The target is an acyl carrier protein from Rhizobiaceae, one of a family of small proteins that ferry acyl chains between enzymes. Its site is a largely hydrophobic helix face bordered by acidic residues.

Target sequence: MEISGLPSRDASHQERTPIGNSRAEVAGRVREIIIEQLGVDAALAVDDASIVEDLGADSLELAQIVMMIEDEFDVEIPEEAADAITTVGTAIDFVVASTAKS

The starting design was a 93-residue minibinder that met this site with helices 1 and 3: SSEKLKRKKKKIRRSFRSYFQEFRDMIRNGKSKKALRAFYEEILKEAEQYIEAILSDDDDDLSEDDDEEIERLIRRYIRRFKFVYEEEVDKLQ

Here is the predicted structure of the unmutated complex.
């Protein structure tokens, strides 16, 4: 068991990701939403993949993905932000920014 | 935010996801432009009635800010639905 104040925390006295929605956790959840909604291979849902152009989402599917993200993370995605969510990575980045506020 | 606000938002989101899915199913099943319009107009009517009820109901446990947040959510989803409706109707002969 590691005890606070122990002689050797590992080499990192660096800031730690806050408990909760790390980028890795957000990314996993966002990709899962996209993969399930579009029925695409998980390997295709990389950060640079365009949700429309590369993954083949139509406007109906994109709207549902946005609504599922809002529900999953309890965030608000206004129209201008939704318009900017063009790739898997931009969706992840928006959620990370929205859940790290304060 | 309160648990009641979260539950109402989740219910609203779930309803709209269902509306979008039913709309897609209607298109896939070859429903007419008239049937699609009737469905769209019914959803708009139901959404406006819900907004009116929320804003006029003094005995719910929601603050005025919470009521505004719910209205903002519903109106955003109405706009998304309108955009999709217009795009899909434009594709039909």
């Amino acid at each position: 068991m590691e005890i606070s104040g122990l002689p050797s925390r590992d080499a990192s006295h660096q800031e730690r990701t806050p408990i909760g929605n790390s980028r890795a956790e957000v990314a996993g959840r966002v990709r899962e939403i996209i993969i399930e909604q579009l029925g695409v291979d998980a390997a295709l849902a990389v950060d640079d993949a365009s949700i429309v152009e590369d993954l083949g989402a139509d406007s109906l599917e994109l709207a549902q993905i946005v609504m599922m993200i809002e529900d999953e993370f309890d965030v608000e995605i206004p129209e201008e932000a939704a318009d900017a969510i063009t790739t898997v990575g931009t969706a992840i980045d928006f959620v990370v920014a929205s859940t790290a506020k304060s | 935010s309160s648990e009641k606000l979260k539950r109402k938002k989740k219910k609203i989101r779930r309803s709209f996801r269902s509306y979008f899915q039913e709309f897609r199913d209607m298109i896939r099943n070859g429903k007419s432009k008239k049937a699609l319009r009737a469905f769209y107009e019914e959803i708009l009517k139901e959404a406006e009635q819900y907004i009116e009820a929320i804003l006029s109901d003094d005995d719910d446990d929601l603050s005025e800010d919470d009521d505004e947040e719910i209205e903002r959510l519903i109106r955003r989803y109405i706009r998304r639905f309108k955009f999709v409706y217009e795009e899909e109707v434009d594709k039909l002969q």

None of these binders was made or tested; all structures and binding effects are predictions. Each variant was built from, and compared with, the best design so far, called the parent.

## Arg76Gly and Tyr77Ala

Arg76Gly with Tyr77Ala in the binder produced far looser predicted binding than the parent. Arg76 had formed salt bridges with the target's Glu70 and Glu76, while Tyr77 lay against target Met67 and hydrogen-bonded to Glu70. The variant could not be placed reliably, plausibly because such small residues supply neither charge nor reach.

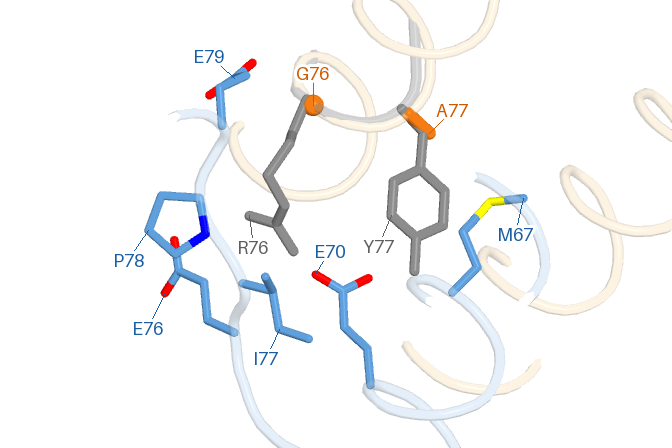
Arg76Gly and Tyr77Ala overlaid on the parent's pose, with old side chains gray, new ones orange, and target residues including Met67, Glu70 and Glu76 blue. These views use one predicted model apiece and draw its polar contacts as dashes; the text counts only contacts that most of the models share.

## Arg76Tyr and Tyr77Gly

The Arg76Tyr, Tyr77Gly variant was dropped, as it was predicted to bind far worse. No convincing complex emerged. A tyrosine one position earlier apparently could not replace the original ring and its charged neighbor.

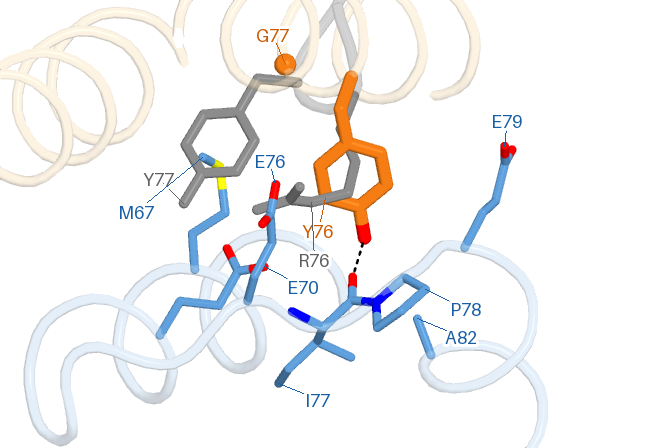
Arg76Tyr and Tyr77Gly near target Met67, Glu70 and Glu76.

## Phe20Tyr and Glu87Leu

Phe20Tyr with Glu87Leu was about neutral for predicted binding. Tyrosine covered the same target patch as phenylalanine: Leu60, Ala63, Gln64 and Met67. Leu87 gave up a hydrogen bond to target Ser59, but the binder's Glu88 supplied one and its Phe16 reached Met67, perhaps compensating. The parent stayed.

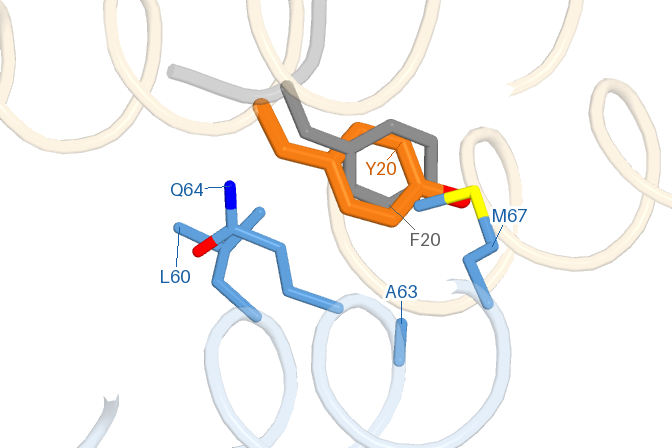
Phe20Tyr with target Leu60, Ala63, Gln64 and Met67.

## Arg13Met, Phe20His, Arg80Met and Glu88Gly

Together, Arg13Met, Phe20His, Arg80Met and Glu88Gly gave much weaker computed binding. Arg13 had paired with target Asp71 and Asp74, and Arg80 with target Glu70. Removing both charges while putting a more polar ring on the hydrophobic patch may explain why no dependable pose was found.

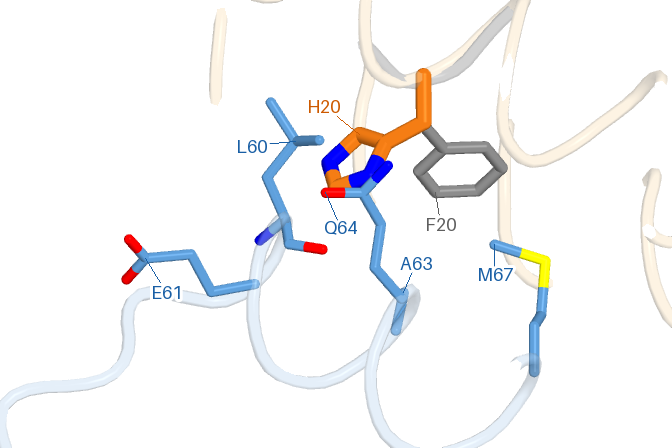
Phe20His overlaid on the parent's pose, near target Leu60, Gln64 and Met67.

## Lys10Tyr and Tyr77Leu

The Lys10Tyr, Tyr77Leu variant was set aside, with worse predicted binding. Leu77 still touched target Met67 but lost Glu70, and Tyr10 merely rested against target Asp71, where lysine had made a salt bridge. Packing alone seemed a poor substitute for polar bonds to these acids.

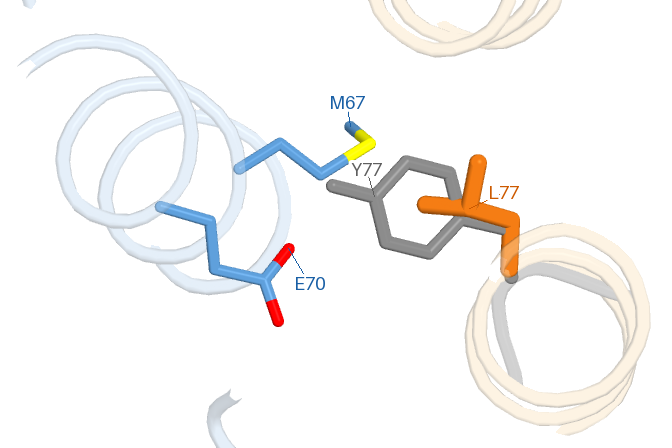
Tyr77Leu beside target Met67 and Glu70.

## Arg76Met and Tyr77Lys

Arg76Met with Tyr77Lys was a large loss for modelled binding, and left the binder's placement uncertain. The pair still carried one positive charge, which suggests that the target's Glu70 and Glu76 need well-positioned partners, or that its Met67 needs the ring's cover.

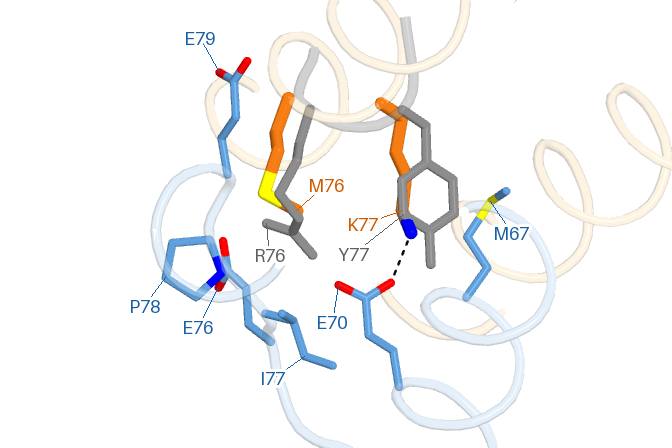
Arg76Met and Tyr77Lys near target Met67, Glu70 and Glu76.

## Ser1Tyr, Lys10Arg, Phe20Tyr and Tyr77Met

Combining Ser1Tyr, Lys10Arg, Phe20Tyr and Tyr77Met loosened predicted binding. Tyr20 kept the old contacts, Tyr1 made no lasting ones, and Arg10 only grazed target Asp71. Methionine at 77, like leucine, held target Met67 but not Glu70. The same two polar links had disappeared again, so their effects could not be separated.

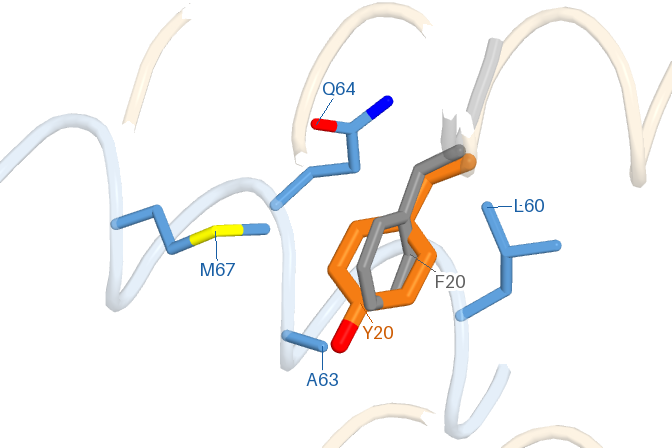
Phe20Tyr among target Leu60, Ala63, Gln64 and Met67.

## Phe20Trp and Gln21His

The Phe20Trp, Gln21His variant was discarded, being expected to bind far worse. It had no trustworthy pose. Gln21 had only brushed target Gln64, so the likelier cause was tryptophan's bulk against the target helix, though neither mutation was tried alone.

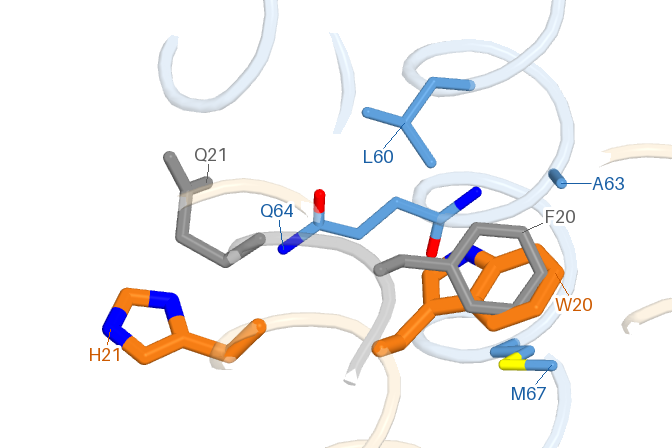
Phe20Trp and Gln21His near target Leu60, Gln64 and Met67.

## Phe20Leu and Glu87Asp

Phe20Leu with Glu87Asp was a large gain for predicted binding, and this variant became the parent. Leu20 touched the same four target residues as the ring had, while the shorter Asp87 kept the hydrogen bond to target Ser59 and also nestled against it. The binder's Phe16 gained contact with target Met67, and its Arg72 lost a salt bridge to target Glu76. Smaller side chains may have let the helices seat better, but the contacts do not fully explain so large a change.

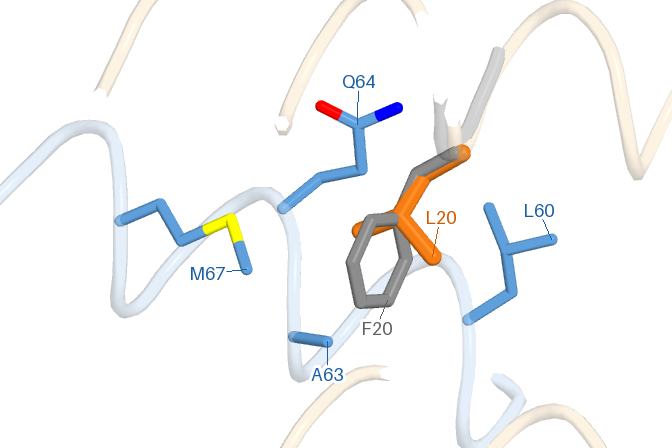
Phe20Leu with target Leu60, Ala63, Gln64 and Met67.

## Phe16Met, Leu20Phe, Arg76Tyr and Arg80Glu

Against the new parent, Phe16Met, Leu20Phe, Arg76Tyr and Arg80Glu produced far looser computed binding, with no reliable complex. Arg80 had held the target's Glu70 and the backbone of its Ile77, and a glutamate there would probably be repelled. Losing Arg76 and altering two hydrophobic contacts may have added to the cost.

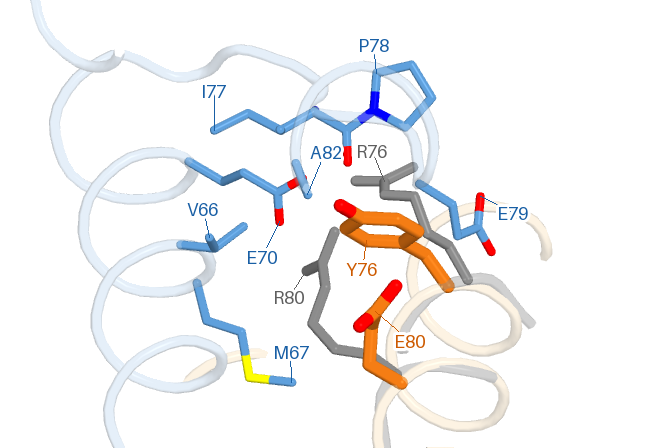
Arg76Tyr and Arg80Glu overlaid on the parent's pose, near target Glu70, Ile77 and Glu79.

## Arg14His and Arg17Tyr

The Arg14His, Arg17Tyr variant was a keeper, predicted to bind better, and both mutations carried forward. Position 17 gave up its salt bridge to target Asp71 and its contact with Met67. Tyrosine instead lay across the target's Gln37, Gln64 and Met68, hydrogen-bonding to Gln37, and binder Gln21 gained a hydrogen bond to Gln64. His14 had no stable contact, so the ring's fit on this uncharged surface is the likelier explanation.

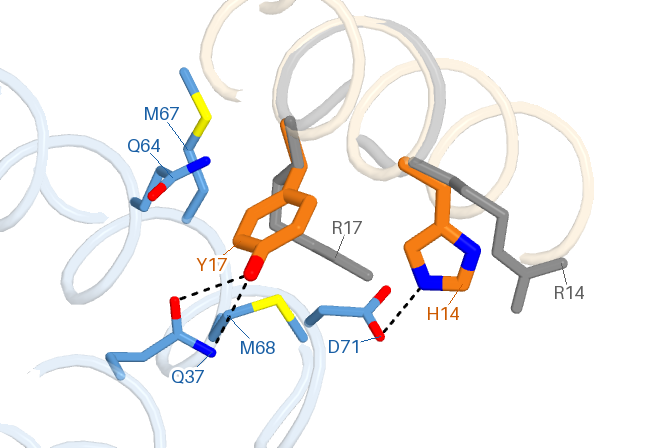
Arg17Tyr and Arg14His with target Gln37, Gln64, Met68 and Asp71.

## Arg13Tyr, Phe16Gly, Arg24Leu and Val84Leu

Arg13Tyr, Phe16Gly, Arg24Leu and Val84Leu were a heavy loss for predicted binding. The binder shifted to a different pose, with Tyr13 on target Met68 and positions 16 and 84 out of steady contact. Salt bridges from Arg13 to target Asp71 and Asp74, and from Arg24 to target Asp58, vanished. Some of the lost contacts probably held the helices in register.

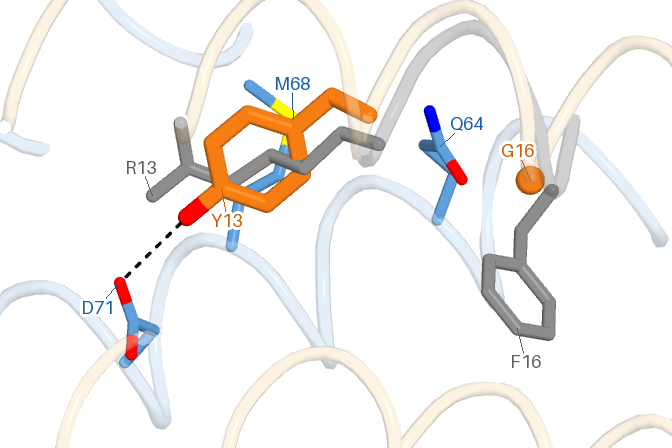
Arg13Tyr and Phe16Gly near target Gln64, Met68 and Asp71, with the parent overlaid on the new pose.

## Arg13Leu, Tyr17Leu, Phe23Tyr and Arg24Ile

Arg13Leu, Tyr17Leu, Phe23Tyr and Arg24Ile made modelled binding much weaker. All four new side chains touched the target, but both arginines' salt bridges were gone, and binder Tyr77 lost hold of target Glu70. Leu13 sat against the target's Glu70 and Asp71, where covering charges without pairing them is likely costly.

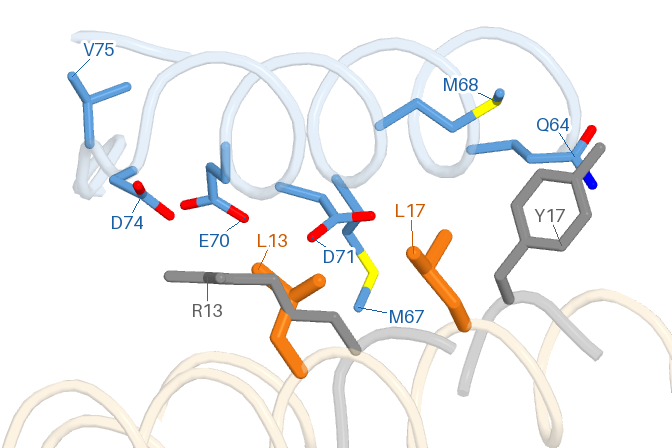
Arg13Leu and Tyr17Leu near target Met67, Glu70, Asp71 and Asp74.

## Tyr17His, Phe23Ile, Arg24Gln and Arg80Lys

The Tyr17His, Phe23Ile, Arg24Gln, Arg80Lys variant was dropped for far worse predicted binding. His17 preserved most of tyrosine's contacts, and Ile23 and Gln24 touched target Leu60, though the bridge to target Asp58 was lost. Lys80 kept the positive charge yet engaged neither the target's Glu70 nor its Ile77 backbone, hinting that arginine's broad, branched tip mattered.

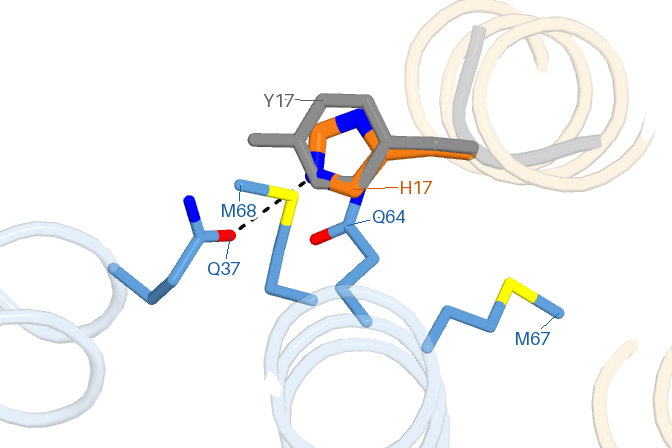
Tyr17His with target Gln37, Gln64, Met67 and Met68.

## Lys6Arg and Phe83Ser

Lys6Arg with Phe83Ser was roughly neutral for computed binding, so the parent remained. Arg6 touched target Asp74 without lysine's salt bridge, and Ser83 lost the ring's contact with target Ser59. Both interactions appeared to contribute little.

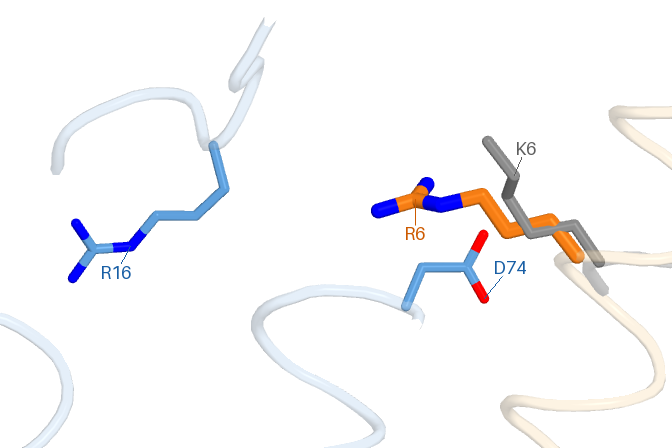
Lys6Arg near target Arg16 and Asp74.

## Tyr17Met, Arg24Gly, Glu88His and Leu92Ile

Tyr17Met, Arg24Gly, Glu88His and Leu92Ile produced tighter predicted binding, and all four were kept. Glu88 had sat close to the target's Asp58, acid beside acid. His88 instead packed against Asp58 and Leu60 and hydrogen-bonded to Ser59, plausibly relieving repulsion. Flexible Met17 lay along target Met67, Met68 and Asp71, while Ile92 made no steady contact. Gly24 gave up the salt bridge to Asp58, so that link was dispensable, at least in this combination.

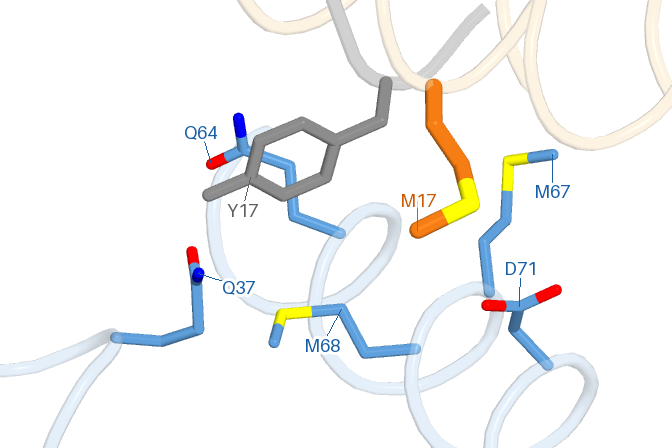
Tyr17Met with target Met67, Met68 and Asp71.

## Lys9Asp and Arg80Tyr

The Lys9Asp, Arg80Tyr variant was rejected, as it was predicted to bind worse. Asp9 lost lysine's salt bridge to target Glu76. Tyr80 kept the hydrogen bond to the target's Ile77 backbone and touched its Val66, Met67 and Glu79, but the Glu70 salt bridge passed to binder Arg76. Less positive charge probably suited this acidic surface poorly.

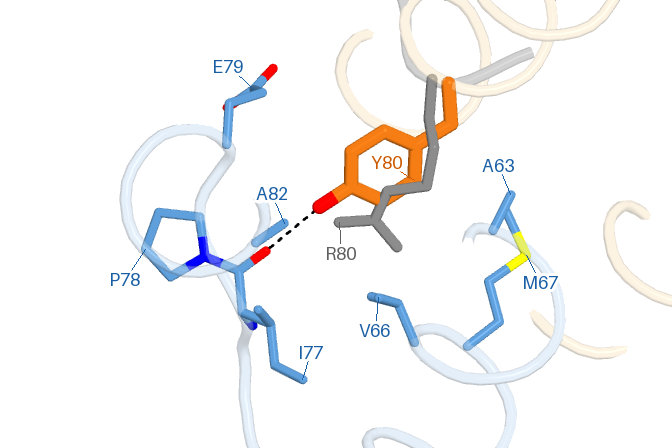
Arg80Tyr with target Val66, Met67, Ile77 and Glu79.

## What this target wants

The best design came from the Tyr17Met, Arg24Gly, Glu88His, Leu92Ile variant, which inherited Arg14His, Phe20Leu and Glu87Asp. It had a confidently modelled interface and was predicted to bind far better than the start.

Final sequence: SSEKLKRKKKKIRHSFMSYLQEFGDMIRNGKSKKALRAFYEEILKEAEQYIEAILSDDDDDLSEDDDEEIERLIRRYIRRFKFVYEDHVDKIQ

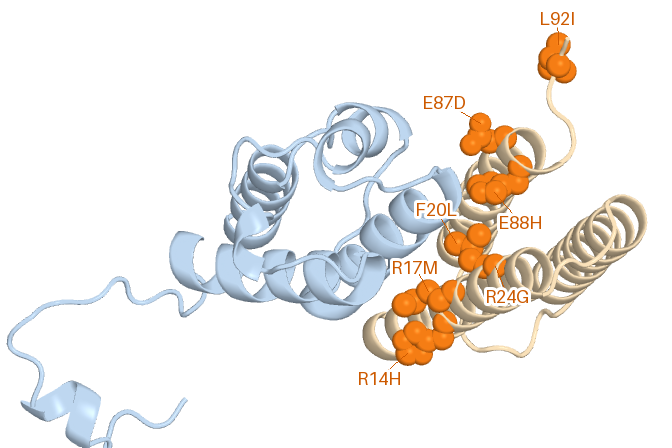
The final complex, with the target pale blue, the binder pale orange and side chains changed from the start as orange spheres.

Mutations always came in groups, so individual roles are inferred. The predictions favor a hydrophobic center, with binder Phe16, Met17, Leu20 and Val84 covering the target's Leu60, Ala63, Met67 and Met68. Tyrosine suits binder position 77, where it can both cover Met67 and hydrogen-bond to target Glu70.

Around that center, they favor arginines at binder positions 13, 76 and 80, facing the target's Glu70, Asp71, Asp74 and Glu76. Near target Asp58 and Ser59, they favor compact hydrogen-bonding residues such as the binder's Asp87 and His88.

They argue against tryptophan at binder position 20, replacing Tyr77, exchanging those three arginines for uncharged residues or Arg80 for lysine, and adding acids opposite the target's acidic rim.